Biochemist: The target is the Shewanella flagellar chaperone FliT: MQNIKNIDQLNQNIEATLKNIADIPAEDEKSDELVQSLLELVGKRQSFVAQFISSDDIGADTLQKQLALTKKYTEQVKVALQHRQDLLSKGRSNKRQINVYQSINSNR

The starting antibody Fv, numbered sequentially along each chain, is: VH: QVQLQQSGPELVRPGVSVKISCKGSGHIFSVSDMHWVRQSHVKSLEWIGVIYPGIDKINYNQRFKGKATMTVDKSSSTAYLELARLTSEDSAIYYCSRNDIFNPFTLHYWGQGTTLTVSS VL: DIMLTQSPLSLPVSLGDQASISCRSSQGLPNFPYGSNLEWYLQKPGQSPKLLIYKASNRASGVPDRFSGSGSGTDFILKISRVEAEDLGVYYCFQGSFQSSTFGGGTKLEIK

Modelled complex:
């Protein structure tokens, strides 16, 4: 039952982090920190789910609930990651142009 | 996306140890599970074990206990497979692999393989 | 440990043929609401294995719809509706669990 309590806390933290990501612009430097935190929370959660899947001690209803949450989080996280990947590609191009400009100025 | 770059080929004598590295990139490296797999001409693909970094758990195929030691250095995004007391039967290609974080037990990302030749 | 037995070991085909590859587990695999933890991989010559099917019946991203997986319990099947040259190679089934995981012995799909 300790693993059930741990995963419930992770679920709460994942949902809070997803909300925080939605509340700030993707270009914000805090967005990188929030996305990394989200991935760490999800990774830990999925390791507990892997353990649950192989355990004989977990009730079918509990497992089914967690698998349904996995499906929900899969969709929400994929959307957040895809949006951020698109913005990072755009931001990376902008940074390259800025760096070229700075290099020209410093050679003057 | 996720790229797994393994160390180069090894040619060693029987009885020594070797340590193979697998360096990853991408946002999910430190959080997804890391698997090691070997491929020999005789046995084809054999699962060696898995590291679950999210819960700091390591599970080995029983056949590789005492032979293989898996470690991870999270700061360098590098996983290691150490193989001890090598014999010619350990000659194989060794792969690292990682799952997609939402699909446990699925070997989604693969390194290019490291060829180990143990020559008597 | 669970053992996975593939058949046939070698499957000669003509391009355009349908192909079927069997994977039999020594123990029944759990059938979760989302499927069983049984995967199929293709390894082409000189390449690392690549995921084709996960959870018994789900195609991985980019895998053509001529590939389909089915089965539950102890018996699993991979089907290729019309074999193309790019499908040639060795097919492996794989069963995963938290404690231990296992590959099948492989099935070589090759031209007659």

Structural biologist: All structures and outcomes here are computed rather than measured, so real binding may differ.

Biochemist: How does heavy-chain Phe102→Tyr with light-chain Phe98→Leu look for binding?

Structural biologist: Poor; predicted binding deteriorates. In CDR-H3, Tyr102 trades target Val42 for Lys78, while Leu98 in CDR-L3 trades packing against target Ala50 for Ser54. The pose shifts, and neither swap can be blamed alone. The starting design remains our baseline.

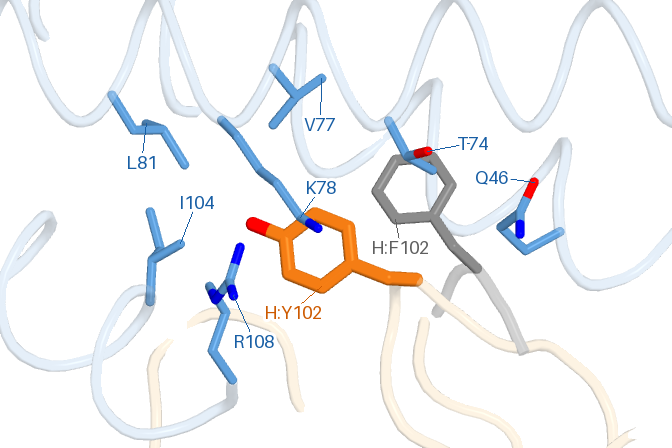
Heavy-chain Phe102→Tyr near target Thr74, Val77 and Lys78, with the old side chain gray, the new orange and target residues blue. Here and below, any dashes link polar atoms that lie close in one sampled model; the discussion ignores those that don't recur across predictions.

Biochemist: Could heavy-chain Ser30→Gln and Tyr52→Asn cost the binder some grip?

Structural biologist: Yes, the predicted grip loosens sharply. Ser30 in CDR-H1 only grazes target Gln36, and Tyr52 in CDR-H2 grazes target Ser47 and Ala50. The variant cannot be placed reliably, so contacts don't explain the loss.

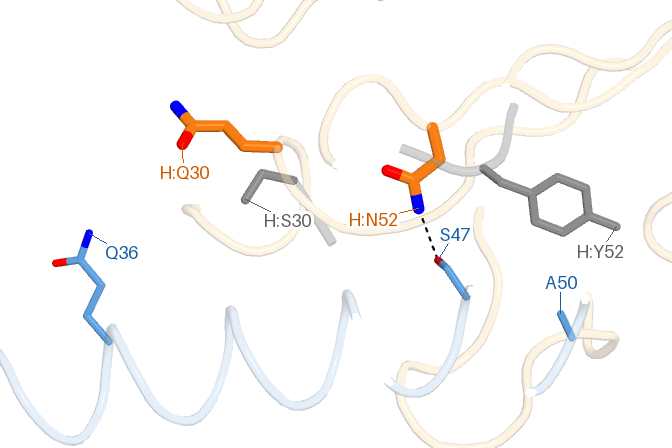
Heavy-chain Ser30→Gln and Tyr52→Asn with target Gln36, Ser47 and Ala50.

Biochemist: If the baseline acquires heavy-chain Asp33→Phe, which way does binding move?

Structural biologist: Far downward, in the prediction. This CDR-H1 aspartate lightly touches target Ser47, and with phenylalanine no dependable pose emerges. A bulky ring may not fit there.

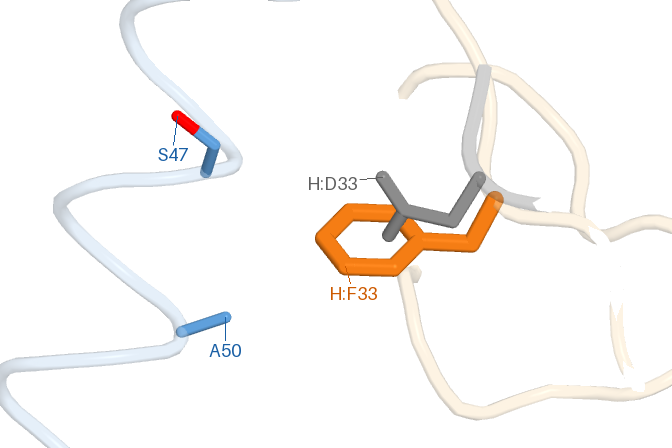
Heavy-chain Asp33→Phe with target Ser47 and Ala50.

Biochemist: How does heavy-chain Gly54→Ser look?

Structural biologist: Promising: predicted binding improves. The CDR-H2 glycine hardly reaches target Lys44 and Ser47, whereas serine rests against target Gly43 and Lys44. Its small side chain plausibly fills space beside the helix. This swap joins the baseline.

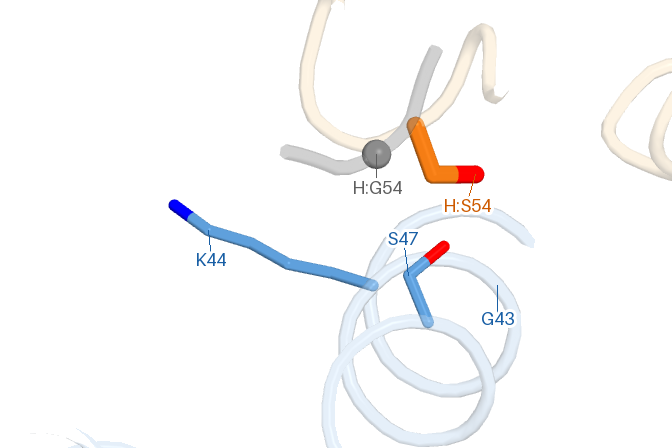
Heavy-chain Gly54→Ser with target Gly43, Lys44 and Ser47.

Biochemist: Could heavy-chain Ile101→Leu and Pro104→Phe weaken the grip?

Structural biologist: No, the modelled grip tightens. In CDR-H3, Leu101 keeps target Val42 and trades Gly43 for Gln46, adding a backbone hydrogen bond there. Pro104 covers only target Ala50, while Phe104 also reaches Gln46, Val49, Ile53 and Thr70. The ring probably buries more nonpolar surface, though this round cannot divide the credit. Both swaps carry forward.

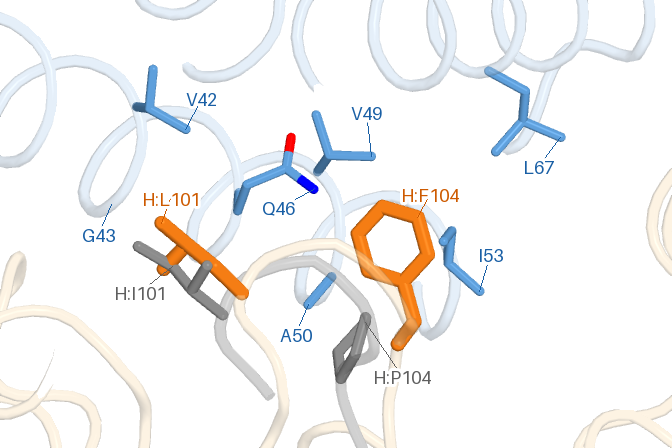
Heavy-chain Ile101→Leu and Pro104→Phe with target Val42, Gln46, Val49, Ala50 and Ile53.

Biochemist: Suppose we add light-chain Tyr34→Phe and Phe98→Tyr. Where does binding go?

Structural biologist: Steeply downward, by prediction. The pose shifts, residue 34 in CDR-L1 lets go of target Leu67, and residue 98 leaves target Ala50 while staying on Gln51 and Ser54.

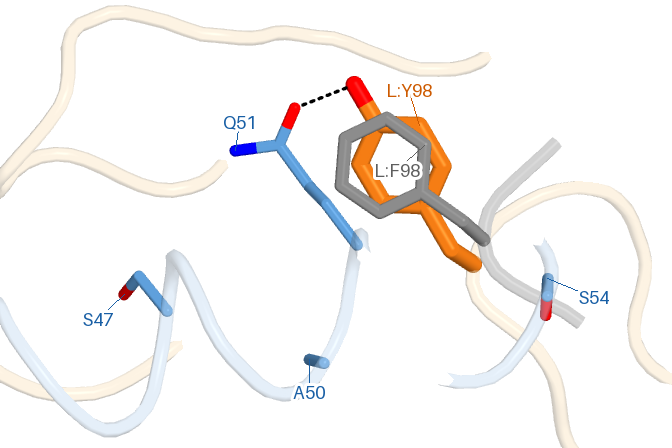
Light-chain Phe98→Tyr with target Ala50, Gln51 and Ser54.

Biochemist: How does light-chain Tyr34→Phe look alone?

Structural biologist: Poor; computed binding weakens. Phe34 keeps target Leu67 and adds Ile53, but light-chain Pro33 loses target Gln64. The tyrosine hydroxyl may help position the loop, although the contacts don't establish that.

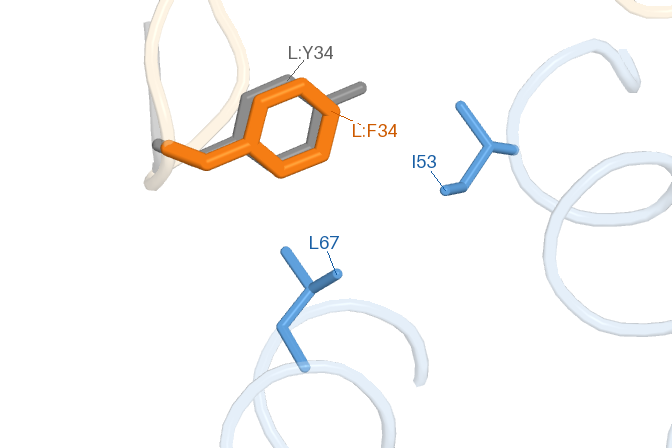
Light-chain Tyr34→Phe with target Ile53 and Leu67.

Biochemist: Could light-chain Phe98→Tyr alone cost some grip?

Structural biologist: Yes, the predicted grip loosens. Tyr98 gains a hydrogen bond to target Gln51 but leaves Ala50, and heavy-chain Phe102 loses target Val42. The new bond may not repay the cost of stripping water from the hydroxyl.

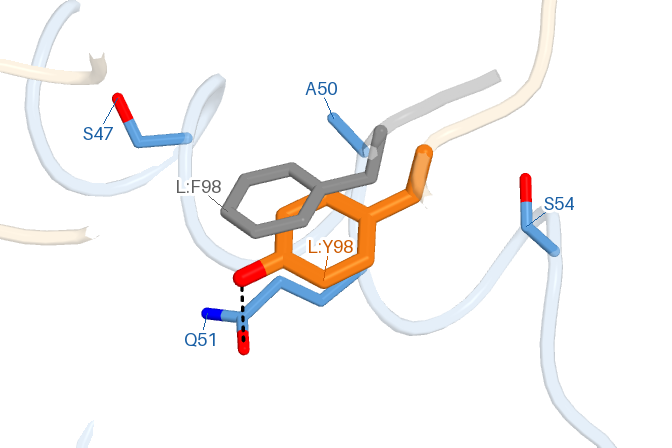
Light-chain Phe98→Tyr beside target Ser47, Ala50, Gln51 and Ser54.

Biochemist: With light-chain Pro33→Gly and Phe98→Tyr together, which way would binding move?

Structural biologist: Downward, the prediction says. Pro33 in CDR-L1 lies against target Gln64 and Leu67, while glycine only brushes Gln64. Tyr98 bonds to target Gln51 and this time keeps Ala50, yet that doesn't rescue the pair.

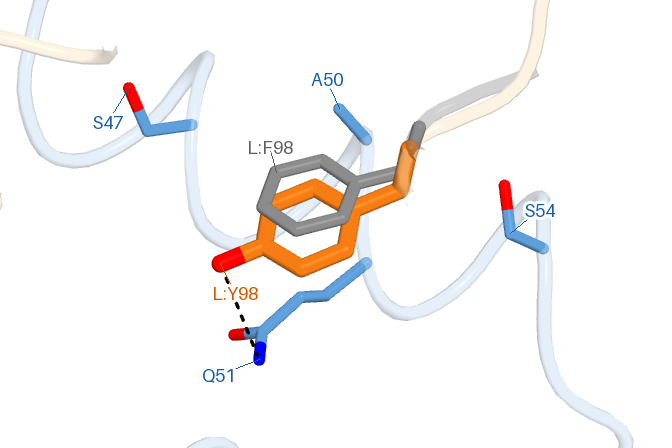
Light-chain Phe98→Tyr near target Ala50, Gln51 and Ser54.

Biochemist: And how does light-chain Pro33→Gly look by itself?

Structural biologist: Unfavorable; modelled binding declines. The packing against target Gln64 and Leu67 again disappears. Proline probably supplies both nonpolar surface and loop stiffness, which glycine lacks.

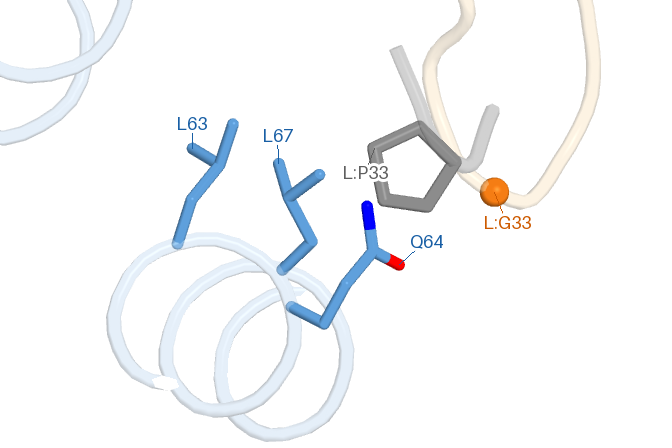
Light-chain Pro33→Gly with target Leu63, Gln64 and Leu67.

Biochemist: Could heavy-chain Leu101→Asn loosen the hold?

Structural biologist: Yes, it is expected to loosen. Asparagine only skims target Val42, Gly43 and Gln46, losing leucine's packing and the backbone hydrogen bond to Gln46. The two are similar in size, which suggests this patch prefers a nonpolar partner.

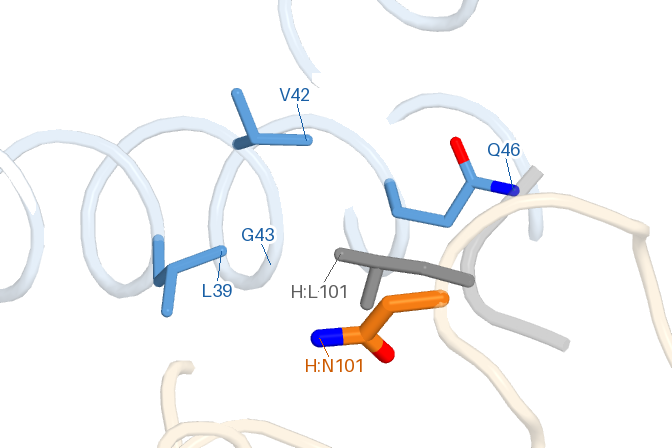
Heavy-chain Leu101→Asn with target Val42, Gly43 and Gln46.

Biochemist: If the baseline takes heavy-chain Val31→Pro and Phe105→Leu, where does binding head?

Structural biologist: Far downward, as modelled. Val31 in CDR-H1 covers target Leu39, Glu40 and Gly43, but proline makes no lasting contact. In CDR-H3, Leu105 keeps target Ile53 and loses Ala50, and the pose shifts. Proline may distort its loop and leucine may be too short, but neither is isolated.

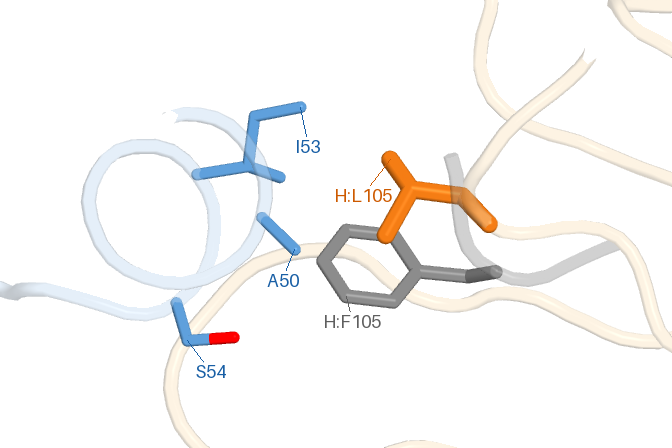
Heavy-chain Phe105→Leu with target Ala50, Ile53 and Ser54.

Biochemist: How does heavy-chain Leu101→Phe with light-chain Phe98→Leu look?

Structural biologist: Very poor; predicted binding falls sharply. Phe101 lies over target Leu39, Val42 and Gly43, giving up Gln46 and the hydrogen bond. In the shifted pose, Leu98 retains only a faint touch on target Ser54. Both anchors are disturbed, so either could be responsible.

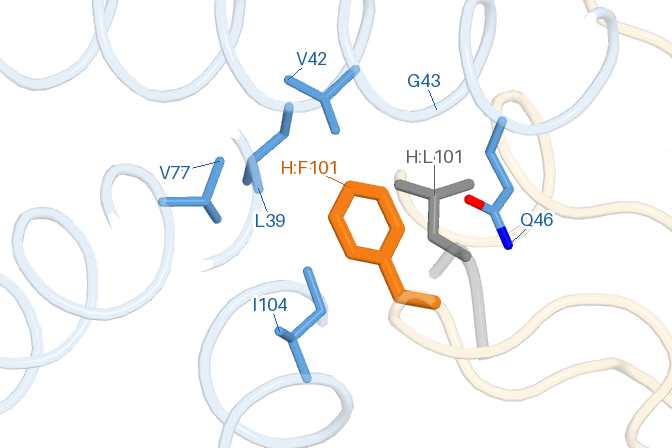
Heavy-chain Leu101→Phe with target Leu39, Val42, Gly43 and Gln46.

Biochemist: Could heavy-chain Phe104→Tyr with light-chain Asn37→Met cost any grip?

Structural biologist: Yes, a great deal in the prediction. Tyr104 trades target Ala50 for Leu67, and Met37 in CDR-L1 settles on target Ile53, which asparagine only grazes. The pose shifts, and light-chain Pro33 loses target Leu67. Extra bulk from either swap may crowd this patch.

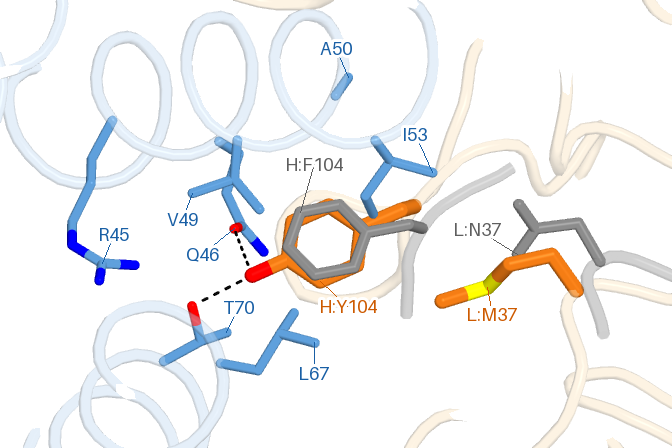
Heavy-chain Phe104→Tyr and light-chain Asn37→Met with target Val49, Ala50, Ile53 and Leu67.

Biochemist: Which direction would heavy-chain Tyr52→Met and Leu101→Val take binding?

Structural biologist: Sharply downward, by prediction. Met52, like tyrosine, scarcely meets target Ser47. Val101 keeps only target Val42, and heavy-chain Phe104 loses target Gln46 and Thr70. Valine may lack leucine's reach, though the methionine could contribute too.

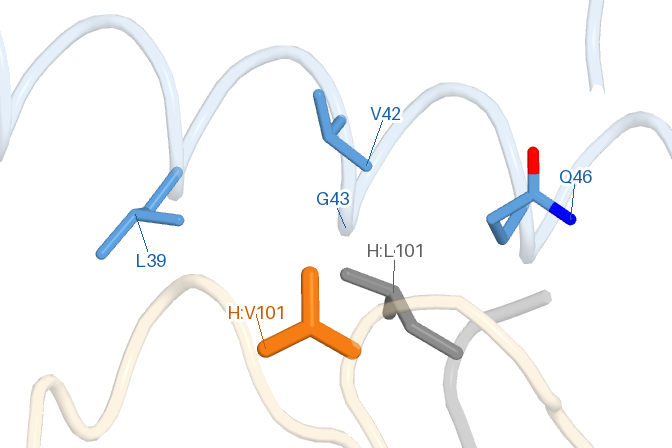
Heavy-chain Leu101→Val with target Val42, Gly43 and Gln46.

Biochemist: How does heavy-chain Asn99→Thr look?

Structural biologist: Unremarkable, with predicted binding about the same. Neither residue at this CDR-H3 position steadily touches the target, which may be why. The baseline keeps asparagine.

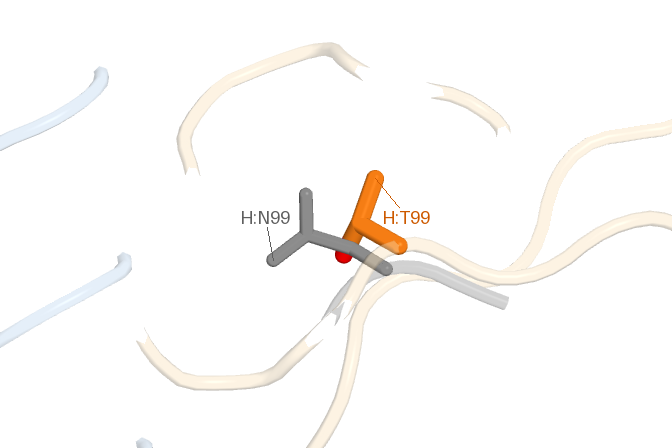
Heavy-chain Asn99→Thr, with no target residue close enough to draw.

Biochemist: Could heavy-chain His27→Phe with light-chain Gln99→Leu reduce the grip?

Structural biologist: Yes, the computed grip loosens. His27 in CDR-H1 rests on target Leu81, a contact phenylalanine loses as the pose shifts. Residue 99 in CDR-L3 only brushes target Ser54 either way. This round doesn't separate their effects.

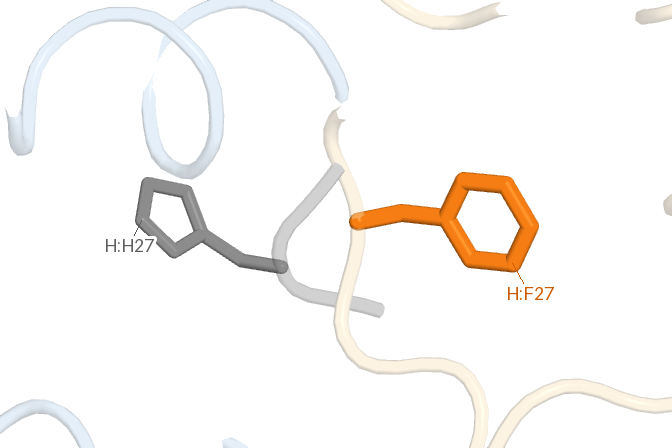
Heavy-chain His27→Phe, with the old binder laid onto the new pose and no target residue close enough to draw.

Biochemist: If the baseline acquires light-chain Phe32→Tyr, where does binding move?

Structural biologist: Probably nowhere; the prediction stays about flat. This CDR-L1 ring keeps target Ile53 and Leu63, loses Ile58 and gains a hydrogen bond to the Ile53 backbone. Those changes may cancel, and the baseline keeps phenylalanine.

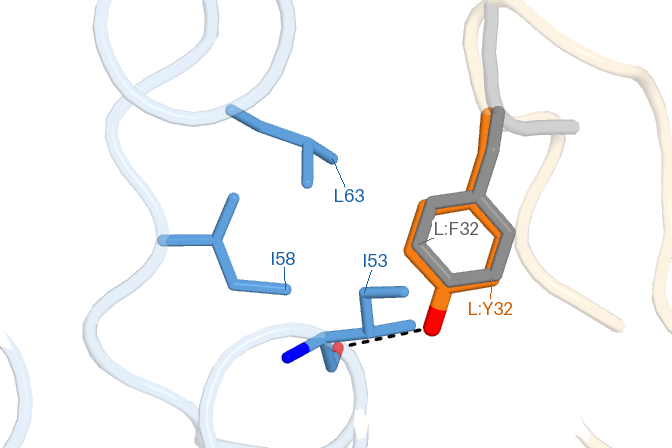
Light-chain Phe32→Tyr with target Ile53, Ile58 and Leu63.

Biochemist: Which design comes out best overall?

Structural biologist: The one carrying heavy-chain Gly54→Ser, Ile101→Leu and Pro104→Phe. Its interface is confidently modelled, and it is predicted to bind far better than the start: VH: QVQLQQSGPELVRPGVSVKISCKGSGHIFSVSDMHWVRQSHVKSLEWIGVIYPSIDKINYNQRFKGKATMTVDKSSSTAYLELARLTSEDSAIYYCSRNDLFNFFTLHYWGQGTTLTVSS VL: DIMLTQSPLSLPVSLGDQASISCRSSQGLPNFPYGSNLEWYLQKPGQSPKLLIYKASNRASGVPDRFSGSGSGTDFILKISRVEAEDLGVYYCFQGSFQSSTFGGGTKLEIK

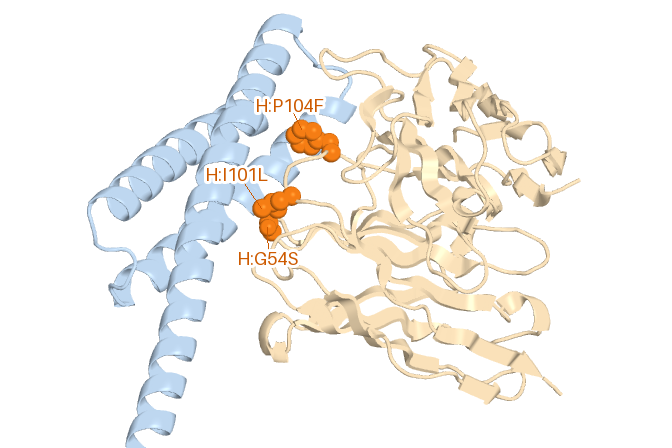
The final complex, with the target pale blue, the binder pale orange and side chains that differ from the start as orange spheres.

Biochemist: So what does this target want from a binder?

Structural biologist: The predictions favor closely fitted, mostly nonpolar side chains along its helices. At the center, heavy-chain Leu101 covers target Val42 and makes a backbone hydrogen bond with Gln46, while heavy-chain Phe104 and Phe105 cover the patch around target Ala50 and Ile53. Heavy-chain Phe102 extends to target Thr74 and Val77. Smaller side chains, heavy-chain Val31, Ser54 and Ile55, follow the target helix from Leu39 to Phe48.

On the light-chain side, they favor an aromatic ring at 32, proline at 33 and tyrosine at 34 around target Leu63 to Leu67, plus phenylalanine at 98 beside target Ala50 and Gln51.

They disfavor polar asparagine at heavy-chain 101, a bulky ring at heavy-chain 33 and glycine at light-chain 33, as well as removing the hydroxyl at light-chain 34 or adding one at light-chain 98. The other setbacks come from paired swaps, so they warn less clearly about any single position. An extra hydrogen bond is not enough by itself to improve predicted binding.